The target is rhodanese-like domain-containing protein 17 from Hibiscus syriacus.

Target sequence: MGSLDKRSGSQVVSLDVVETKHLIQSGYVYIDVRTVEEYKKGHVEAEKILNIPYMFNTPEGRVKNPEFLKEVSSFCKENDPLILGCQSGVRSLHATADLLKSGFKNVTNMGGGYLAWTEKGFPINL

Starting minibinder sequence: QKLTAEEYQEERYEIVKKYLKSERRAAIIEEILWLSDFKDPERRYKIFDEFIEKLKKKKGKKLTDKEFEELLEELAKLIKQ

Modelled complex:
């Protein structure tokens, strides 16, 4: 994924997992937007990490979390340096766009998501 | 006996993963389809099945990144219809 991703229809910056690992280590807050179930199976190792699901699983399919923006705002300020990630980078791409539209200023997507992170052998927690 | 939406998608996800030979690429396809705003959820199923038929024509050859990006553009066109 390049720095712009046409799939979301907005100008979201996506960085690969190597680049995002450096930002996480420098003190960026990592927001895992996967479901709680996905998070519990293993997640990125980061000193500043939150799990705020962008979508929930239901028997009818995945549905958006209507409280997503409110929940992020309750933990993070407008100028906090944020990196969002999900399983493949797609949910987090849309979540990043939503945060930028709502007034967050420093939000970046982790391209390739958790799958790319684990493929690189980067550290995880359970 | 009727599959839930999640069970239906899981069956299709496994097929897509087999033909793309990439869990990352299959996850991208699945998440795009979940995030698409369909008035009729049966349309999501139809598009998924149409996309799988396209993959079968490629006979499981592993795609270059450019070829996969082109495939994503084709998927976007199917969704837009």
């Amino acid at each position: 994924m390049g720095s712009l991703d046409k799939r979301s229809g907005s100008q979201v910056v996506s960085l690969d997992v190597v680049e995002t690992k450096h930002l996480i280590q420098s003190g960026y807050v990592y927001i895992d937007v996967r479901t709680v179930e996905e998070y519990k199976k293993g997640h990125v190792e980061a000193e500043k990490i939150l799990n705020i699901p962008y979508m929930f699983n239901t028997p009818e399919g995945r549905v958006k979390n209507p409280e997503f923006l409110k929940e992020v705002s309750s933990f993070c300020k407008e100028n906090d340096p944020l990196i969002l990630g999900c399983q493949s980078g797609v949910r987090s791409l849309h979540a990043t766009a939503d945060l930028l539209k709502s007034g967050f200023k420093n939000v970046t997507n982790m391209g390739g998501g958790y799958l790319a992170w684990t493929e690189k052998g980067f550290p995880i927690n359970l | 006996q009727k599959l839930t939406a999640e069970e239906y998608q899981e069956e299709r996800y496994e097929i897509v993963k087999k033909y793309l030979k990439s869990e990352r690429r299959a996850a991208i396809i699945e998440e795009i389809l979940w995030l698409s705003d369909f008035k009729d959820p049966e349309r999501r199923y139809k598009i998924f099945d149409e996309f799988i038929e396209k993959l079968k024509k490629k006979k499981g050859k592993k795609l270059t990144d450019k070829e996969f990006e082109e495939l994503l553009e084709e998927l976007a066109k199917l969704i837009k219809q």

Nothing was measured in an assay; all structures and effects on binding are a model's predictions.

In the starting binder, the first parent, Glu6 grazes target Asn57. Binder Glu31 hydrogen-bonds to target Ser88, rests on Val90, and holds Arg91 by a salt bridge and a backbone hydrogen bond. Does Glu6→Lys + Glu31→Tyr reduce predicted affinity?

Result: Yes, predicted affinity falls sharply, and the parent stays. The variant has no reliable bound pose, plausibly because a bulky, neutral tyrosine cannot reproduce the carboxylate's bonds, though Lys6 may contribute.

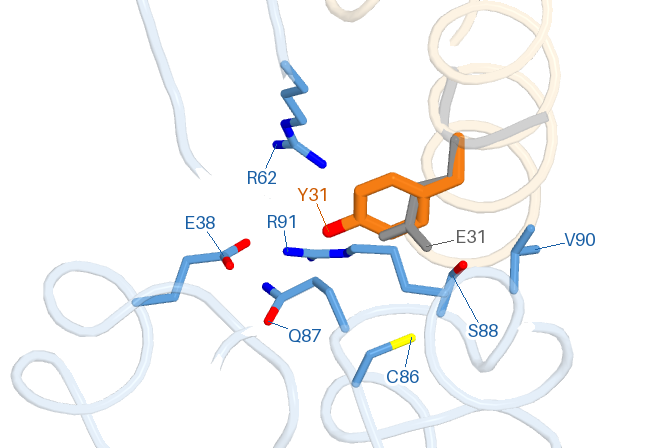
Glu31→Tyr laid onto the parent's pose, with the old side chain gray, the new one orange, and target residues including Ser88 and Arg91 blue. Dashes in these pictures mark polar contacts in a single prediction; some don't hold up in repeat predictions, and the text doesn't count them.

Binder Ile32, on helix 2, only brushes target Arg7 and Val90. Does the Ile32→Ser variant retain, exceed, or fall short of the parent's predicted binding?

Result: It roughly retains the predicted binding and is not adopted. Ser32 still brushes target Val90, suggesting that this peripheral position can do without a large hydrophobic side chain.

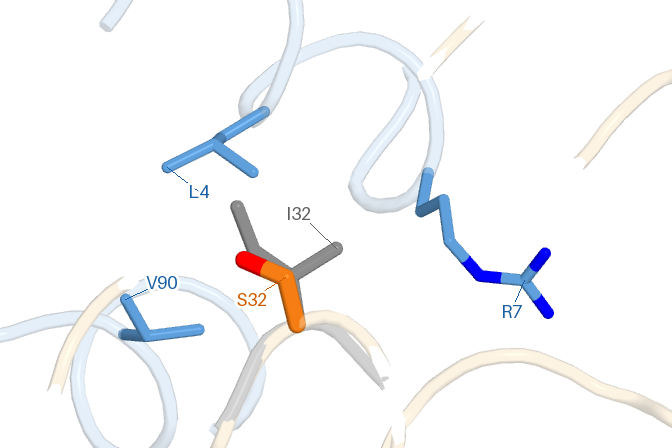
Ile32→Ser near target Leu4, Arg7 and Val90.

On binder helix 2, Arg24 lies against target Leu115 and Ala116 and forms a salt bridge with Glu119, while binder Ile28 covers target Val90. Does Arg24→Trp + Ile28→Trp weaken or strengthen modelled binding?

Result: It greatly weakens modelled binding, so the parent stands. No convincing complex emerges. The missing positive charge and crowding by two large rings are both possible causes.

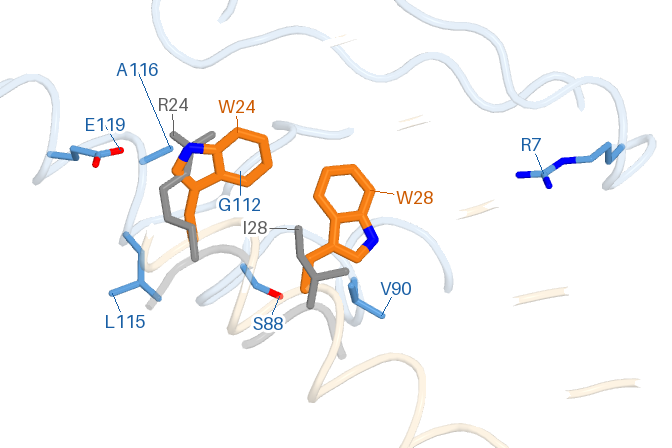
Arg24→Trp + Ile28→Trp with target Val90, Leu115, Ala116 and Glu119.

Binder Arg25, Phe48 and Glu69, on helices 2, 3 and 4 respectively, make no lasting contact with the target. Does Arg25→Lys + Phe48→Tyr + Glu69→Ala help or hurt?

Result: It hurts predicted binding badly and is dropped. The model cannot place the variant with confidence, which the contacts do not explain. A disturbance of the binder's own fold is one possibility.

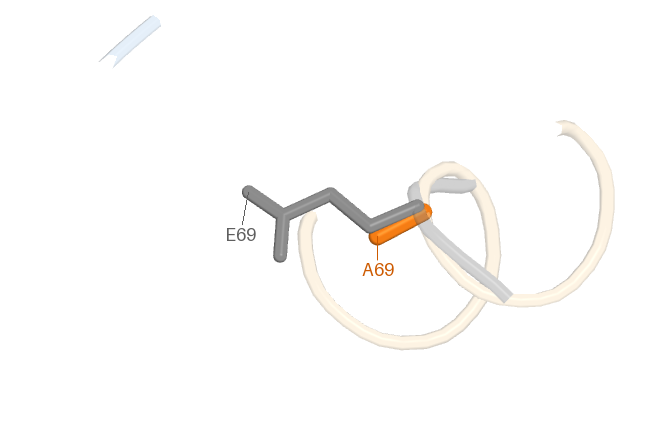
Glu69→Ala laid onto the parent's pose, with no target residue near enough to draw.

Binder Arg24 reaches across target Leu115 and Ala116 to pair with Glu119. What is your verdict on Arg24→Lys: tighter, looser, or the same binding?

Result: Looser, by prediction, with no dependable pose; the parent keeps its arginine. Lysine preserves the charge, so charge alone seems insufficient. Arginine's longer reach and flat guanidinium group, which can donate several hydrogen bonds, probably matter.

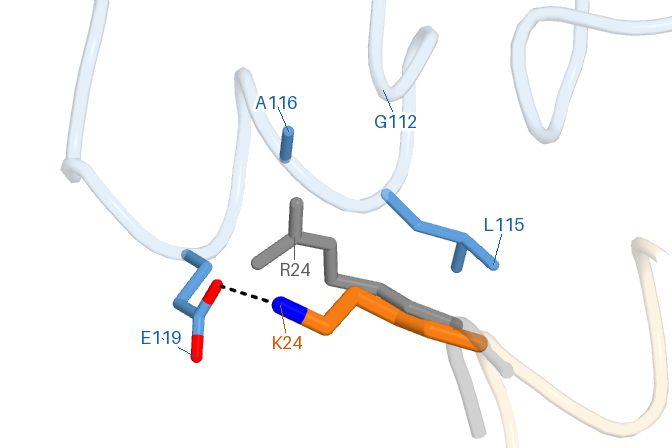
Arg24→Lys beside target Gly112, Leu115, Ala116 and Glu119.

Besides its salt bridge, binder Arg24 touches a nonpolar patch formed by target Leu115 and Ala116. How would you describe the impact of Arg24→Phe on binding?

Result: Negative, the model predicts, and the swap is discarded. The variant's placement is uncertain. A phenyl ring could in principle cover the patch, but it cannot pair with target Glu119, so hydrophobicity alone also appears insufficient.

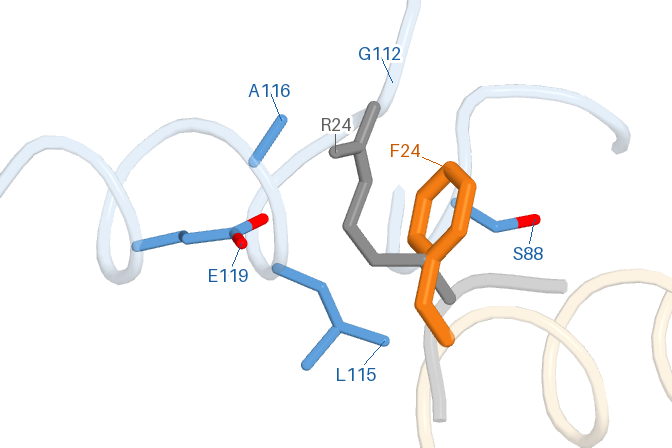
Arg24→Phe beside target Leu115, Ala116 and Glu119.

Binder Glu23, on helix 2, leans on target Leu115, and binder Glu31 bonds with target Ser88 and Arg91 next to Val90. Does Glu23→Val + Glu31→Ile reduce predicted affinity?

Result: Yes, predicted affinity drops steeply, leaving the parent in place. No trustworthy pose is found. Isoleucine might suit target Val90 but offers nothing to its polar neighbours, a likely cause, although Val23 is not tested separately.

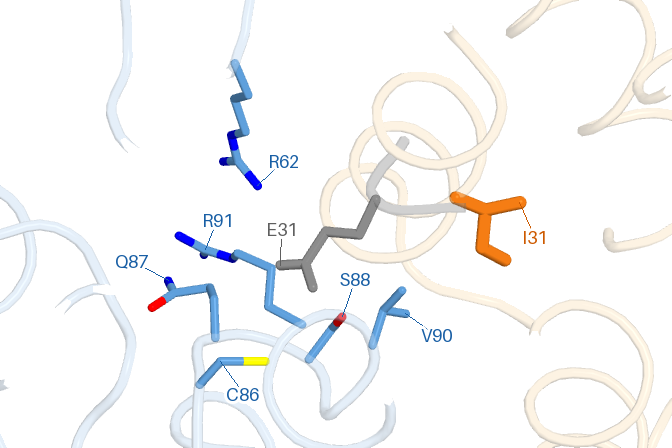
Glu31→Ile among target Gln87, Ser88, Val90 and Arg91.

Binder Ala5, on helix 1, shares a main-chain hydrogen bond with target Pro59 and touches Glu60. Binder Glu31 engages target Ser88, Val90 and Arg91. Does the Ala5→Ser + Glu31→Gly variant retain, exceed, or fall short of the parent's binding?

Result: It falls far short in predicted binding, has no clear bound arrangement, and is set aside. Serine keeps the backbone atoms that Ala5 uses, so suspicion falls mainly on glycine, which removes the carboxylate and tends to destabilize helices.

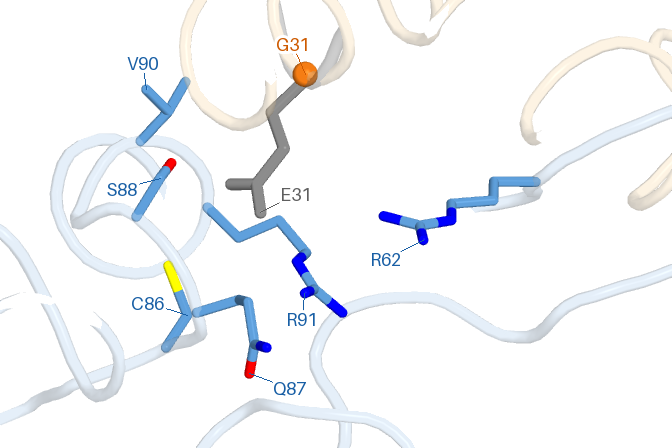
Glu31→Gly laid onto the parent's pose, near target Ser88, Val90 and Arg91.

Binder Ile28 sits against target Val90, and binder Ile32, one helical turn along, skims target Val90 and Arg7. Does Ile28→Asp + Ile32→Asp weaken or strengthen modelled binding?

Result: It weakens modelled binding severely, and both isoleucines stay. The variant cannot be reliably positioned. Two carboxylates beside a nonpolar valine are probably costly to strip of water. Since position 32 tolerates serine, position 28 may matter more, but a charge at either could do harm.

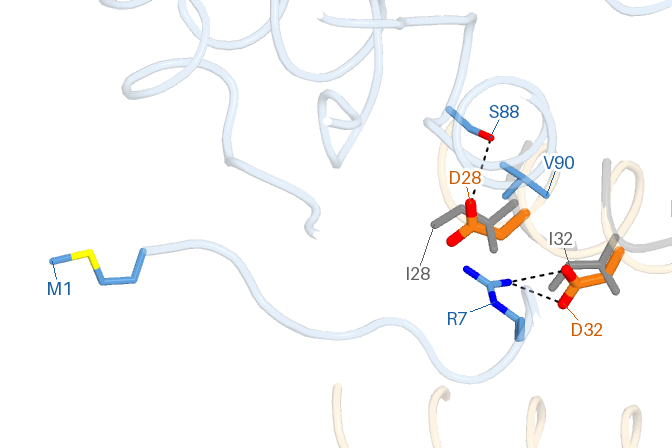
Ile28→Asp + Ile32→Asp with target Arg7, Ser88 and Val90.

Binder Ala5 meets target Pro59 and Glu60, while binder Trp34, on helix 2, lies over target Gly61 and Arg62. Does Ala5→Val + Trp34→Tyr help or hurt?

Result: It hurts predicted binding and is not kept. Val5 touches target Glu60 without the hydrogen bond to Pro59, and Tyr34 keeps only target Arg62. Binder Leu35 also loses target Tyr54 and Arg91, suggesting that the branched valine, the smaller ring, or both shift how the binder sits.

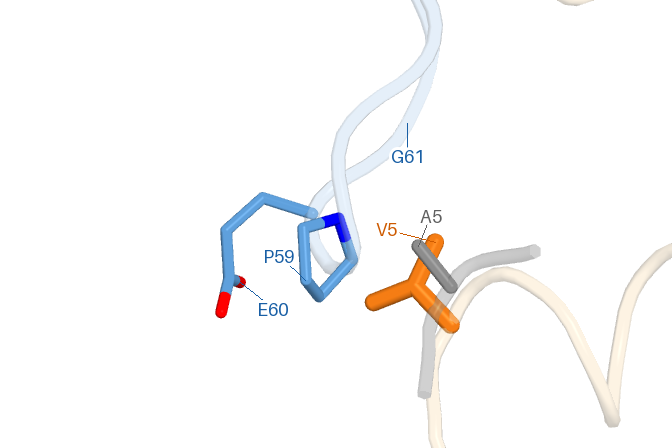
Ala5→Val beside target Pro59, Glu60 and Gly61.

Binder Leu35, on helix 2, nestles among target Tyr54, Met55, Val90, Arg91 and His94. What is your verdict on Leu35→Ile: tighter, looser, or the same binding?

Result: Tighter, by prediction, and this variant becomes the parent. Ile35 keeps all those neighbours except Val90. With no new partner, the contacts do not explain the gain; branching nearer the backbone may simply fit this site better.

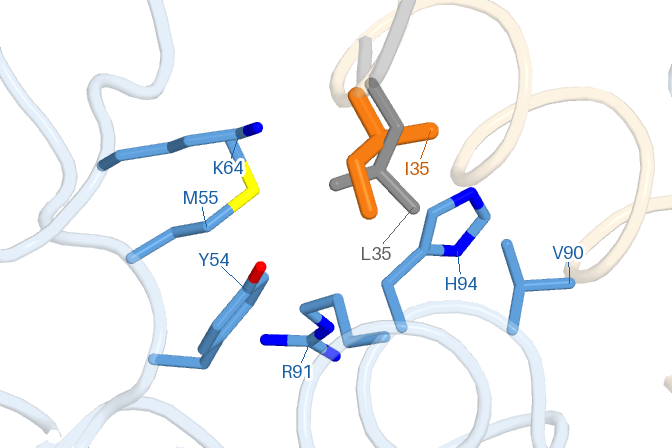
Leu35→Ile among target Tyr54, Met55, Val90, Arg91 and His94.

In this parent, Glu23 touches target Leu115, and binder Ile35 contacts target Tyr54, Met55, Arg91 and His94. Binder Pro41, on helix 3, has no consistent target partner. How would you describe the impact of Glu23→Lys + Ile35→Val + Pro41→Glu on binding?

Result: Positive, the model predicts, and all three swaps enter the parent. Lys23 stays on target Leu115, and Val35 gives up only target Tyr54. Glu41 now meets target Gly61, which binder Trp34 releases. The compact valine, the new contact or lysine's charge on the side facing target Glu119 could each help; none is isolated.

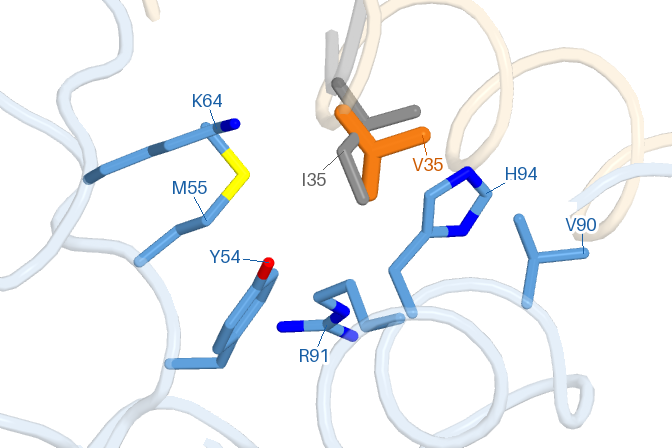
Ile35→Val among target Tyr54, Met55, Arg91 and His94.

Binder Glu31 now hydrogen-bonds to the target backbone at Gln87, Ser88 and Arg91, while keeping its bonds to the Ser88 and Arg91 side chains. Binder Trp34 rests against target Asn57, Arg62 and Arg91. Does Glu31→Ile + Trp34→Gln reduce predicted affinity?

Result: Yes, predicted affinity decreases greatly, and the parent is unchanged. The model settles on no credible pose, probably because the polar network and a broad aromatic surface disappear together.

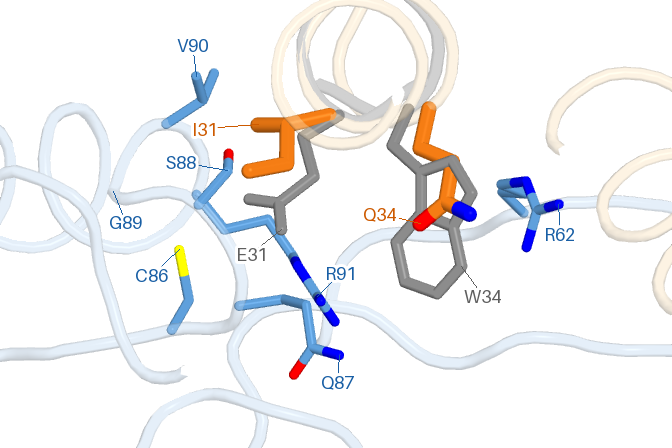
Glu31→Ile + Trp34→Gln laid onto the parent's pose, with target Arg62, Gln87, Ser88 and Arg91.

Binder Ile47, on helix 3, has no persistent contact with the target. Does the Ile47→Val variant retain, exceed, or fall short of the parent's binding?

Result: It retains about the same predicted binding and is not carried forward. Val47 likewise stays off the target, although binder Lys23 loses touch with target Leu115. Trimming one carbon away from the interface seems to matter little.

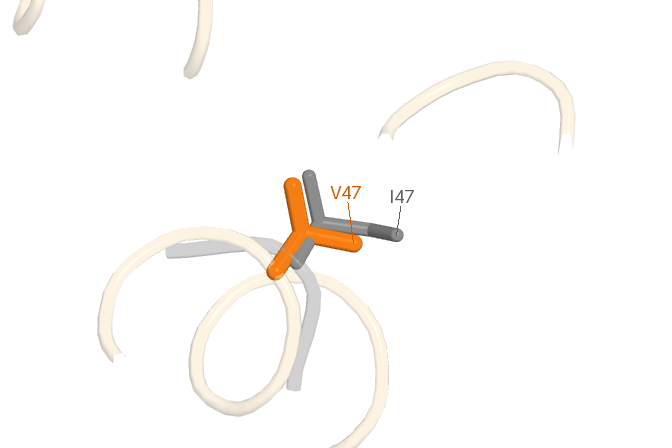
Ile47→Val, with no target residue near enough to draw.

Binder Glu6, on helix 1, now rests on target Asn57. Binder Glu31 engages target Gln87, Ser88, Val90 and Arg91, and binder Trp34 meets target Asn57, Arg62 and Arg91. Does Glu6→Asp + Glu31→Asp + Trp34→Tyr weaken or strengthen modelled binding?

Result: It weakens modelled binding, so the parent remains. Asp31 forms salt bridges with target Arg62 and Arg91 and still bonds to Ser88, but loses the backbone hydrogen bonds. Asp6 only grazes target Asn57 and Thr58, Tyr34 keeps just target Arg62, and binder Lys23 leaves target Leu115. An acid at position 31 may preserve the pose, while the smaller side chains apparently fit less well.

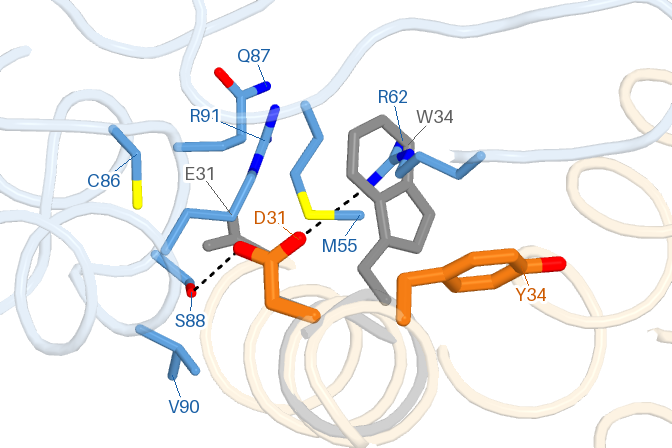
Glu31→Asp + Trp34→Tyr with target Met55, Arg62, Ser88 and Arg91.

Binder Ala5 bonds through its backbone to target Pro59, binder Arg24 spans target Leu115, Ala116 and Glu119, and binder Ile28 covers target Val90. Does Ala5→Leu + Arg24→Lys + Ile28→Leu help or hurt?

Result: It hurts predicted binding greatly, yields no reliable pose, and is rejected. Lys24 is unfavorable alone in the starting binder, so it probably contributes here. Either leucine may add a mismatch in shape.

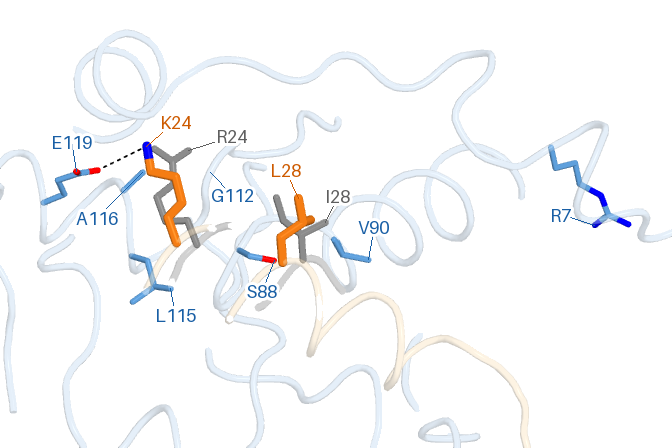
Arg24→Lys + Ile28→Leu with target Val90, Leu115, Ala116 and Glu119.

Binder Gln9, on helix 1, lies against target Arg62, whereas binder Glu69 makes no regular target contact. What is your verdict on Gln9→Glu + Glu69→Ala: tighter, looser, or the same binding?

Result: Tighter, by prediction, and both swaps are kept. Glu9 forms a salt bridge with target Arg62, while Ala69 remains off the interface. Adding a complementary charge with little change in shape is the likeliest reason, though an indirect effect of Ala69 cannot be excluded.

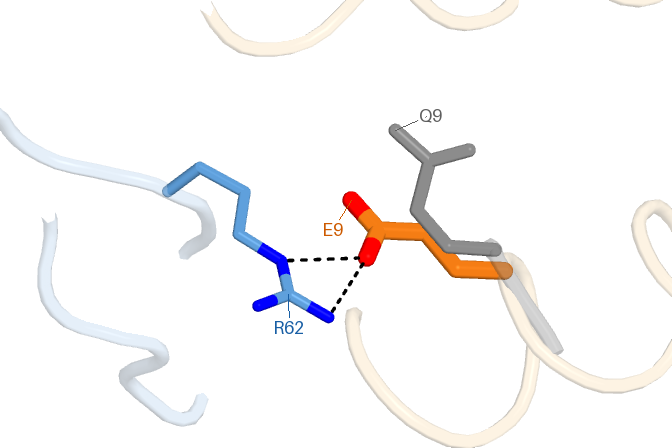
Gln9→Glu beside target Arg62.

This last variant is the best overall and is predicted to bind far better than the starting design. It carries Gln9→Glu + Glu23→Lys + Leu35→Val + Pro41→Glu + Glu69→Ala.

Final sequence: QKLTAEEYEEERYEIVKKYLKSKRRAAIIEEILWVSDFKDEERRYKIFDEFIEKLKKKKGKKLTDKEFAELLEELAKLIKQ

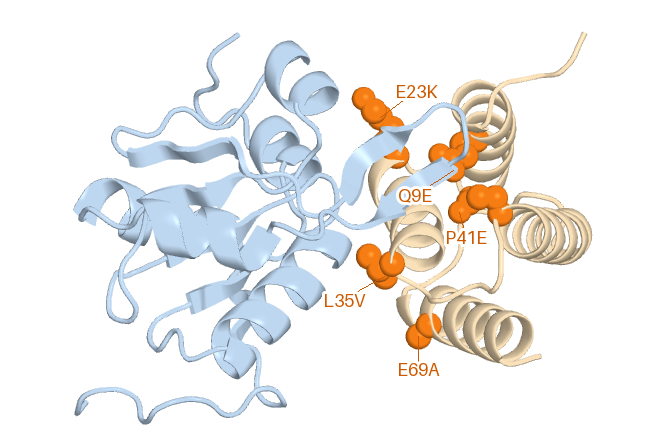
The final complex, with the target pale blue, the binder pale orange, and side chains that differ from the start as orange spheres.

Against this target, the predictions favor an interface carried by binder helix 2. At binder position 31 they favor glutamate, which reaches both the backbone and the side chains of target Ser88 and Arg91; every variant replacing it fares worse, though each carries other swaps too. At position 24 they favor arginine, which covers target Leu115 and Ala116 while pairing with Glu119, a role that neither lysine nor phenylalanine fills.

Around these charged anchors, the favored binder has isoleucine at 28 against target Val90, tryptophan at 34 over target Met55, Arg62 and Arg91, and a beta-branched hydrophobic residue at 35 against target Arg91 and His94. Isoleucine at 35 helps by itself, whereas valine is supported only in combination. On helix 1, glutamate at 9 appears to be a useful partner for target Arg62. Binder positions 32 and 47 tolerate serine and valine, respectively.

The predictions argue against replacing binder Arg24, removing or shortening the acid at 31, shrinking the ring at 34, and putting charge or great bulk opposite target Val90. They also advise care away from the interface, where a set of swaps can undo modelled binding even though the original residues have no steady hold on the target.